Client: My target is the flagellar protein LafD from Yersinia: MTILATAEALSSELESVSQSKDWPRLLLVDERVAHLLVSIAKQKVSSDSVQSLKLLQQSHQRAIQRCQAYQQVLKADMEQMRNRQEGISAYAATAIRAYHDMAQEEGR

The starting antibody Fv is: VH: EVQLQQSGPELVKPGASVKISCKASGYTFLRFWMNWVKQSHGKSLEWIGNIYPGEDDISYNQKFKGKATLTVDKSSTTAYMELRSLTSEDSAVYYCTRSSRTRMDLDYWGQGTTLTVSS VL: DIVMTQSHKFMSTSVGDRVSITCKASQDILLFLAWYQQKPGQSPKLLIYSASTRHTGVPDRFTGSGSGTDFTFTISSVQAEDLAVYYCQQSLQFPFTFGGGTKLEIK

Predicted complex (target, then binder):
């Protein structure tokens, strides 16, 4: 596959995978982007590949932005879960103490 | 947290060789290119070359072919650069620095190793 | 080899000023351009990658622009801690090459 064809395929995949939030597959596409960049670095880029490489950079940046946005959502959800667990733990401790106090008074 | 810890400063005589180490931690060593950069006093930065530890793929700046040799030890996650036939022009600060995976910019740098070549 | 040229070796400015540093590539490097800051006694630090994208933790006052051969790095309101040498670097082709650096001095 040529540099041009590879760049076009990767651009399309980056858009599709990041829009569908298929982050495991995005990591696989990232591997192929990394290999393409090394190939480009070792050789001179032809003029007919320039536009495709620009589009690839743009698609990659959008995919990163989508991933970062999802990470922020996930981080907020985890913070919310942690706060609920702390509230539940405090509530449970209070209930256990109240039960323990009632049991001591009844045993008299 | 990505860390690149380089070996200490070297004072050597002309004609000798030196091997500078760069211990990497906090990331998957085999999946990122490691680069070496020279900075002479009061001068700009010069890229020496890089090595991909996963496949032992090595690229050199033509200026440093025959001067520098890049190797890695995968088990200790350590990159090495050997400089041979040292002259006073080799006196500089040398950095190891990691390429970002999908952009190839140099996102993390070692602290630098000062090499002084004098009689 | 791709030659990276920073036309100004030194620039002097005051806190609060806007300053721009230029970088020219000898051939089209698309958006494969990074900017580094090197403070006295420190290693270089990545500030801007892909010509205009800030690296994580980099303050908003640092911006980059340009594509192709002409690139600009701007500090919108200079702070005292911005005393450093600033380098551009292309990452399109081996050997990677750096500009000569621009030393920013703060009054």
């Amino acid at each position: 596959m040529t540099i041009l064809a590879t760049a076009e395929a990767l651009s399309s995949e980056l858009e599709s995978v990041s829009q569908s939030k298929d982050w495991p597959r995005l990591l696989l596409v990232d591997e192929r982007v990394a290999h393409l960049l090394v190939s480009i670095a070792k050789q001179k880029v032809s003029s007919d590949s320039v536009q495709s490489l620009k589009l690839l950079q743009q698609s990659h940046q959008r995919a990163i932005q989508r991933c970062q946005a999802y990470q922020q959502v996930l981080k907020a959800d985890m913070e919310q879960m942690r706060n609920r667990q702390e509230g539940i733990s405090a509530y449970a401790a209070t209930a256990i103490r109240a039960y323990h106090d009632m049991a001591q008074e009844e045993g008299r | 947290e990505v860390q690149l810890q380089q070996s200490g400063p070297e004072l050597v005589k002309p004609g000798a060789s030196v091997k500078i180490s760069c211990k990497a931690s906090g990331y998957t060593f085999l999946r990122f290119w490691m680069n070496w950069v020279k900075q002479s006093h009061g001068k700009s930065l010069e890229w020496i070359g890089n090595i991909y530890p996963g496949e032992d793929d090595i690229s050199y700046n033509q200026k440093f072919k025959g001067k520098a040799t890049l190797t890695v030890d995968k088990s200790s996650t350590t990159a090495y650069m050997e400089l041979r036939s040292l002259t006073s022009e080799d006196s500089a600060v040398y950095y190891c620095t990691r390429s970002s995976r999908t952009r190839m910019d140099l996102d993390y740098w070692g602290q630098g190793t000062t090499l002084t070549v004098s009689s | 080899d791709i030659v990276m040229t920073q036309s100004h070796k030194f620039m002097s400015t005051s806190v609060g000023d806007r300053v721009s540093i230029t970088c020219k590539a000898s051939q089209d490097i698309l958006l494969f351009l990074a900017w580094y800051q090197q403070k006295p006694g420190q290693s270089p630090k990545l500030l801007i990658y892909s010509a205009s994208t800030r690296h994580t933790g980099v303050p908003d006052r640092f911006t980059g622009s340009g594509s192709g051969t002409d690139f600009t790095f701007t500090i919108s309101s200079v702070q005292a801690e911005d005393l450093a040498v600033y380098y551009c670097q292309q990452s399109l082709q081996f050997p990677f090459t750096f500009g000569g650096g621009t030393k920013l001095e703060i009054k």

Where does it sit?

Consultant: On a mostly helical surface. The heavy chain meets target Glu31, Ala34, Val38 and Lys42, while the light chain covers target Val50 to Gln57 and the backbone near Ala41. Numbering runs sequentially along each chain. My binding calls rest on predicted interfaces, so structures and outcomes alike are computed, not measured.

Client: Would changing light threonine 53 to asparagine improve our hit?

Consultant: No, it's predicted to be a lateral change. In CDR-L2, the threonine only grazes target Gln61, while the longer amide hydrogen-bonds to it. That bond may merely replace one with water. The starting design remains the current lead.

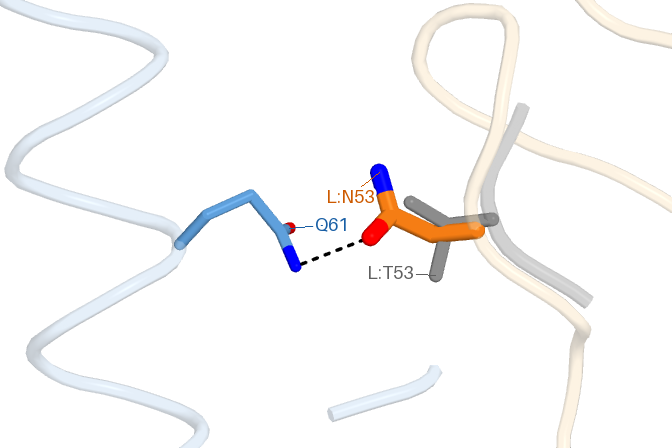
Light threonine 53 to asparagine beside target Gln61, with the old side chain gray, the new one orange and target residues blue. Here and below, any dashes link polar atoms that lie close in one sampled model; the text goes by what most predictions agree on, which may be fewer bonds.

Client: Is heavy methionine 104 to lysine a gain or a loss for binding?

Consultant: A predicted gain, making this mutant the current lead. Both side chains pack against target Leu37 from CDR-H3, and heavy Thr102 trades contact with target Asp30 for Ala34. Lysine offers a greasy stem with a water-friendly tip, though the contacts don't clearly explain the gain.

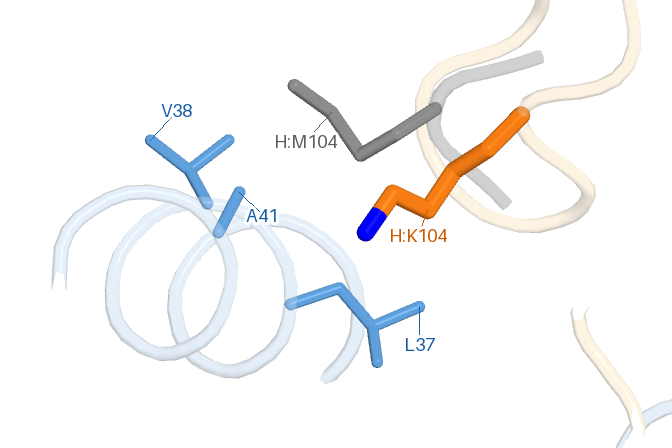
Heavy methionine 104 to lysine, with target Leu37, Val38 and Ala41.

Client: Assess heavy phenylalanine 32 to tyrosine together with light threonine 53 to asparagine.

Consultant: Likely to gain affinity, by prediction, so both join the current lead. Heavy position 32, in CDR-H1, gives up its packing on target Gln104, and light Asn53 just brushes target Gln61 and Gln65. The asparagine was neutral earlier, which hints at the tyrosine, but the background differs and no new contact accounts for the result.

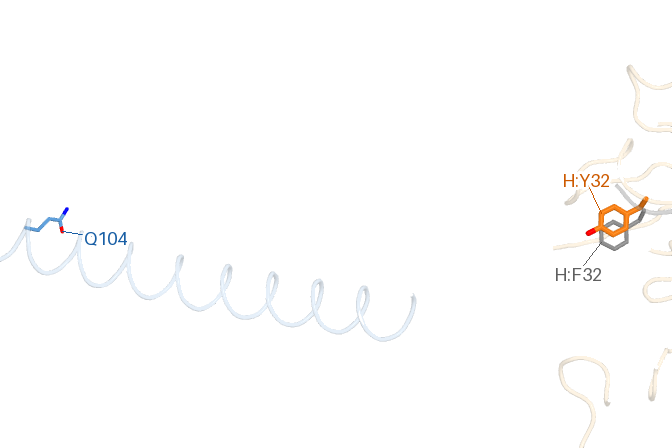
Heavy phenylalanine 32 to tyrosine, with target Gln104.

Client: What's the verdict on heavy arginine 101 to leucine?

Consultant: Unfavourable, with much weaker predicted binding. This CDR-H3 arginine forms a salt bridge with target Glu31, hydrogen-bonds to His35 and packs on Ala34. Leucine keeps only the packing, and heavy Lys104 also loses target Leu37. The position probably needs a charged tip as well as a hydrocarbon stem.

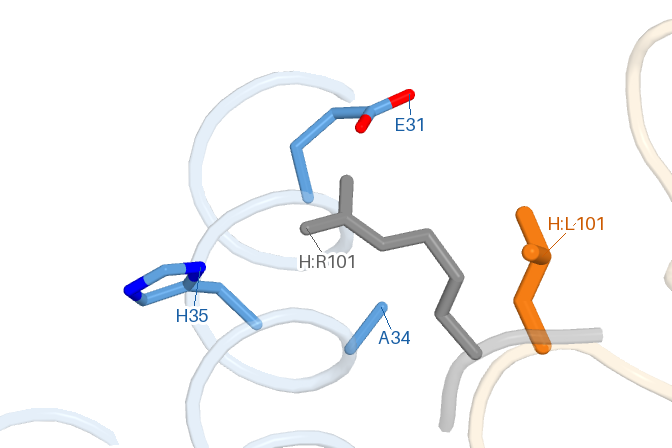
Heavy arginine 101 to leucine, with target Glu31, Ala34 and His35.

Client: If the binder carried heavy tryptophan 33 to phenylalanine, would binding get stronger?

Consultant: Yes, it's expected to, and this becomes the current lead. Either CDR-H1 ring rests on target Val38. The smaller one may let its neighbours settle: heavy Arg101 now reaches Val38 too, while heavy Arg31 and Tyr32 engage the target's tail at Glu105 and Gln104. That apparently outweighs losing the heavy Arg101 bond to target His35 and the heavy Lys104 packing on target Leu37.

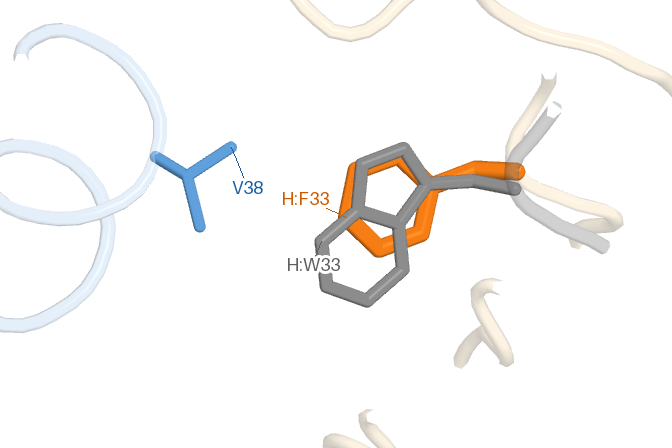
Heavy tryptophan 33 to phenylalanine, with target Val38.

Client: Would swapping in heavy arginine 101 to histidine improve on the current lead?

Consultant: No, a large predicted setback. Arginine pairs with target Glu31 and lies across Ala34 and Val38. With histidine, no reliable placement of the binder emerges. Shorter and mostly uncharged, it presumably fails, like leucine, to replace the salt bridge.

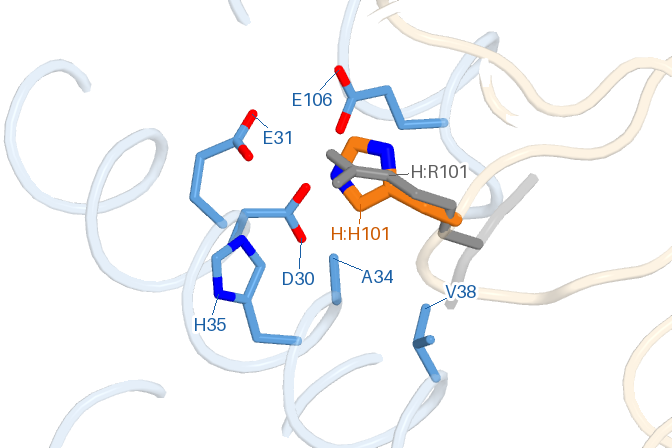
Heavy arginine 101 to histidine, with target residues including Glu31, Ala34 and Val38.

Client: In your view, is heavy tyrosine 32 to tryptophan with heavy threonine 102 to arginine a gain or a loss?

Consultant: Seemingly a loss, as modelled. Tryptophan keeps fewer of the tyrosine's hydrogen bonds to the target's tail. Threonine nestles against target Val33, Ala34 and His60, whereas arginine leaves Val33 and His60 and forms a salt bridge with Asp30. The binder shifts, and light Leu31 loses contacts with target Gln57 and Gln58. Extra bulk may be responsible, though I can't say from which substitution.

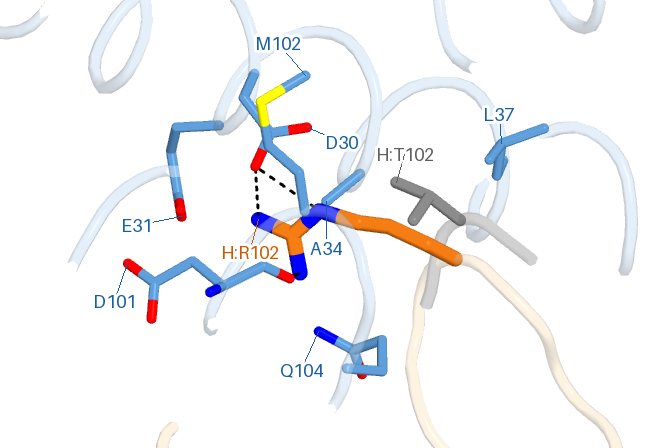
Heavy threonine 102 to arginine, with target residues including Asp30, Ala34 and Leu37.

Client: Is light aspartate 28 to serine likely to gain or lose affinity?

Consultant: It's predicted to lose affinity. The CDR-L1 aspartate forms a salt bridge with target Lys54, while serine merely skims target Val50. Removing that charge pair is the probable cost.

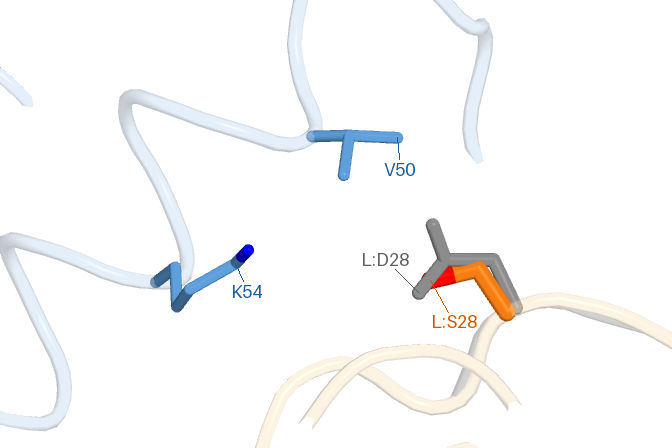
Light aspartate 28 to serine, with target Val50 and Lys54.

Client: Your verdict on heavy threonine 102 to aspartate plus light glutamine 93 to tyrosine?

Consultant: Strongly unfavourable for predicted binding. The aspartate hydrogen-bonds to target His60 but puts a negative charge beside target Asp30, and the salt bridge from heavy Arg101 to target Glu31 disappears. In CDR-L3, tyrosine exchanges a hydrogen bond to the target Gln43 backbone for packing on Ile40 and Lys44. Repulsion is a plausible cause, but either substitution could contribute.

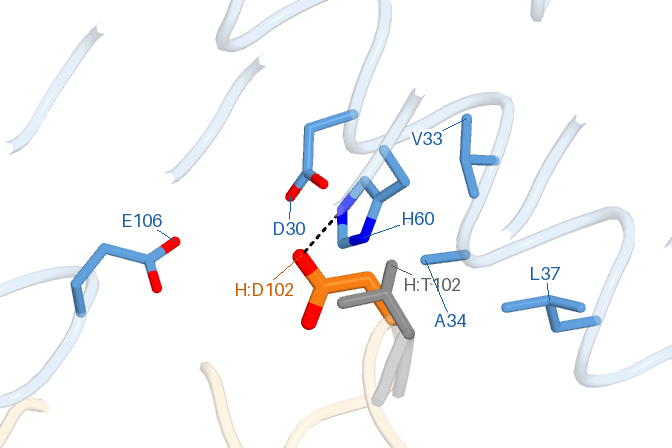
Heavy threonine 102 to aspartate, with target residues including Asp30, Val33 and His60.

Client: With light leucine 30 to tyrosine and light tyrosine 49 to asparagine, would binding strengthen?

Consultant: No, it's expected to weaken sharply. Light Leu30 sits among target Val50, Leu53 and Lys54, and the tyrosine replacing it retains only Lys54. In the framework, light Tyr49 packs against and hydrogen-bonds to target Gln61, which the shorter asparagine doesn't hold. Both positions lose contact, so the blame may be shared.

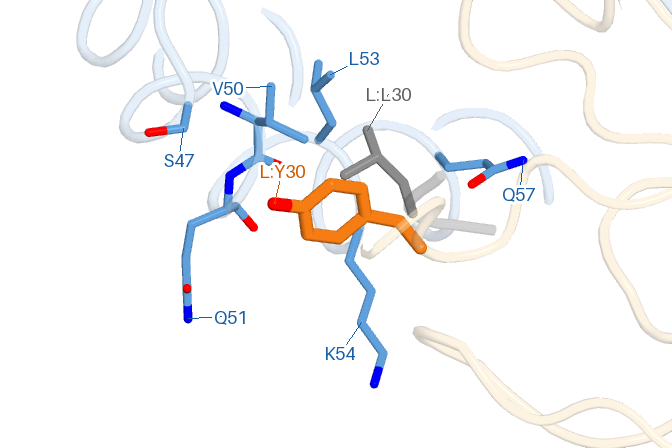
Light leucine 30 to tyrosine, with target residues including Val50, Leu53 and Lys54.

Client: Would heavy threonine 102 to serine with light leucine 30 to arginine improve our hit?

Consultant: No, the prediction is a major setback, with no dependable bound arrangement. Serine lacks the methyl that threonine offers near target Val33 and Ala34. Arginine brings positive charge to a greasy patch beside target Lys54. Either might hurt, and this mutant can't separate them.

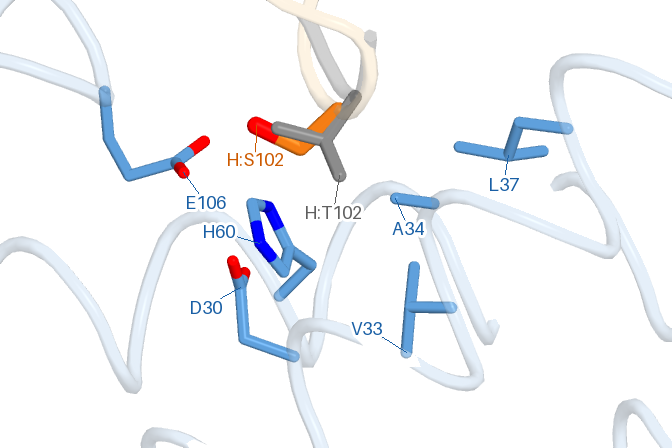
Heavy threonine 102 to serine, laid onto the earlier design's pose, with target residues including Val33, Ala34 and His60.

Client: Gain or loss for light leucine 31 to threonine?

Consultant: Seemingly a large loss in computed binding. This CDR-L1 leucine packs against target Gln57 and Gln58, and its backbone hydrogen-bonds to Gln57. Threonine still bonds to Gln57 but loses the packing, and light Phe32 comes off target Leu37. Even beside polar glutamines, a longer hydrophobic side chain appears valuable.

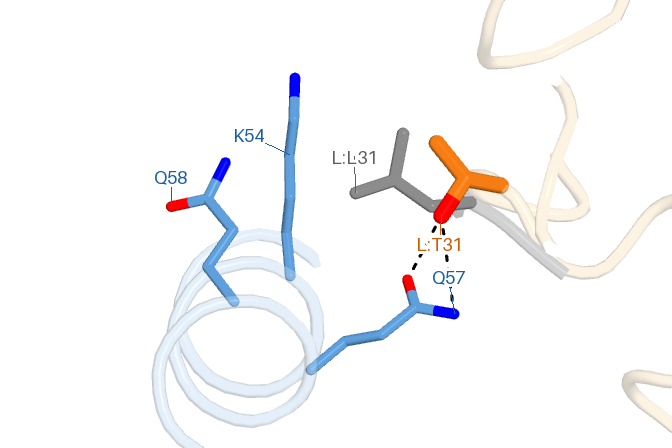
Light leucine 31 to threonine, with target Lys54, Gln57 and Gln58.

Client: Assess heavy aspartate 107 to threonine combined with light leucine 30 to isoleucine.

Consultant: Likely to gain affinity in the prediction, so both enter the current lead. Isoleucine preserves the packing on target Val50, Leu53 and Lys54, and light Asp28 now leans on Val50. Heavy position 107, in CDR-H3, goes from grazing target Gly107 to no lasting contact. Shedding an acid near the target's acidic tail could help, as could isoleucine's shape, but neither is isolated.

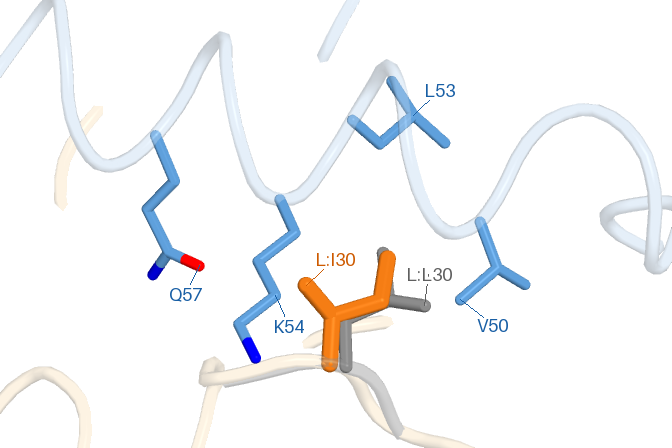
Light leucine 30 to isoleucine, with target Val50, Leu53, Lys54 and Gln57.

Client: What's the verdict on heavy arginine 98 to tyrosine?

Consultant: Neutral, with predicted binding about unchanged. At the base of CDR-H3, neither residue consistently touches the target, which may explain the tolerance. Heavy Glu55 regains a hydrogen bond to target His35 without evident benefit, and the current lead stays.

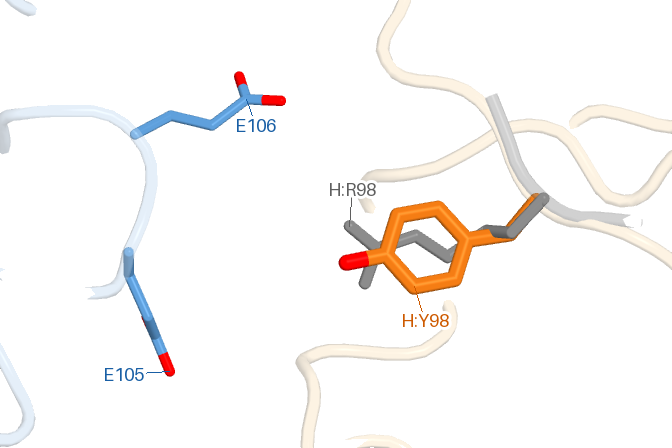
Heavy arginine 98 to tyrosine, with target Glu105 and Glu106.

Client: If it carried heavy threonine 102 to proline and light serine 50 to aspartate, would it bind more strongly?

Consultant: No, it's predicted to weaken greatly. Proline keeps the threonine's contacts and adds target Leu37, while light position 50 hardly meets target Gln57 either way. However, the binder shifts: heavy Arg101 comes off target Ala34 and Val38, and heavy Lys104 loses a hydrogen bond to the target Leu37 backbone. Proline's rigidity may distort CDR-H3, though the aspartate can't be cleared.

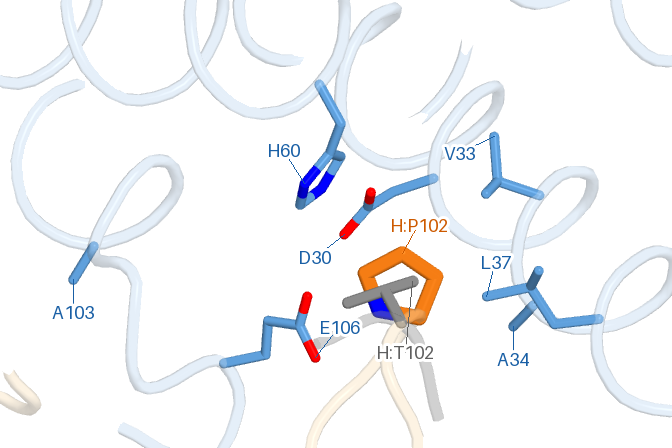
Heavy threonine 102 to proline, with target residues including Val33, Ala34, Leu37 and His60.

Client: Would light phenylalanine 32 to tryptophan with light histidine 55 to threonine improve on the current lead?

Consultant: No, it's a lateral change in the prediction, so neither is kept. The larger CDR-L1 ring extends from target Gln57 onto Leu37 and Leu53, while light position 55 stays clear of the target. Heavy Lys104 loses its bond to the target Leu37 backbone, perhaps offsetting the added packing.

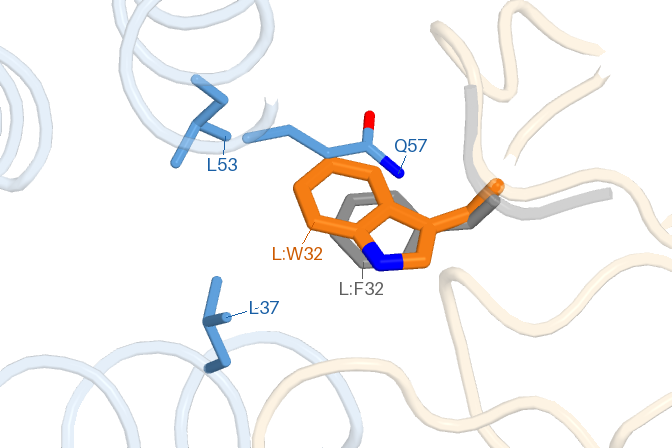
Light phenylalanine 32 to tryptophan, with target Leu37, Leu53 and Gln57.

Client: Which design comes out best, and what does this target want?

Consultant: The current lead, with heavy Tyr32, Phe33, Lys104 and Thr107 and light Ile30 and Asn53. Its interface is modelled with confidence, and its predicted binding is far better than the start's: VH: EVQLQQSGPELVKPGASVKISCKASGYTFLRYFMNWVKQSHGKSLEWIGNIYPGEDDISYNQKFKGKATLTVDKSSTTAYMELRSLTSEDSAVYYCTRSSRTRKDLTYWGQGTTLTVSS VL: DIVMTQSHKFMSTSVGDRVSITCKASQDIILFLAWYQQKPGQSPKLLIYSASNRHTGVPDRFTGSGSGTDFTFTISSVQAEDLAVYYCQQSLQFPFTFGGGTKLEIK

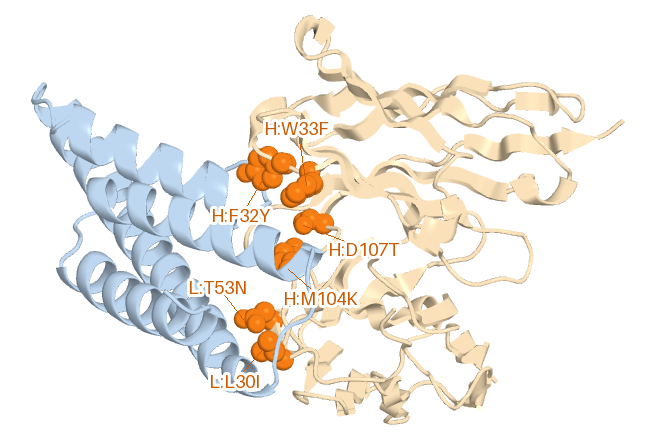
The final complex, with the target pale blue, the binder pale orange and side chains that differ from the start as orange spheres.

Consultant: The predictions favor arginine at heavy 101 to pair with target Glu31, phenylalanine at heavy 33 over target Val38, and lysine at heavy 104 beside target Leu37. On the light chain, they favor an acid at 28 near target Lys54, an aliphatic residue at 30 against target Val50 and Leu53, and leucine at 31 along target Gln57 and Gln58. Heavy Asp57 and light Phe94 hold the region of target Ala41 and Lys42, although neither is varied here.

They argue against removing the charge at heavy 101 or light 28, or shortening light 31. More tentatively, since these come from paired substitutions, they favor keeping the compact threonine at heavy 102, avoiding an acid beside target Asp30, and keeping tyrosine and arginine out of light 30.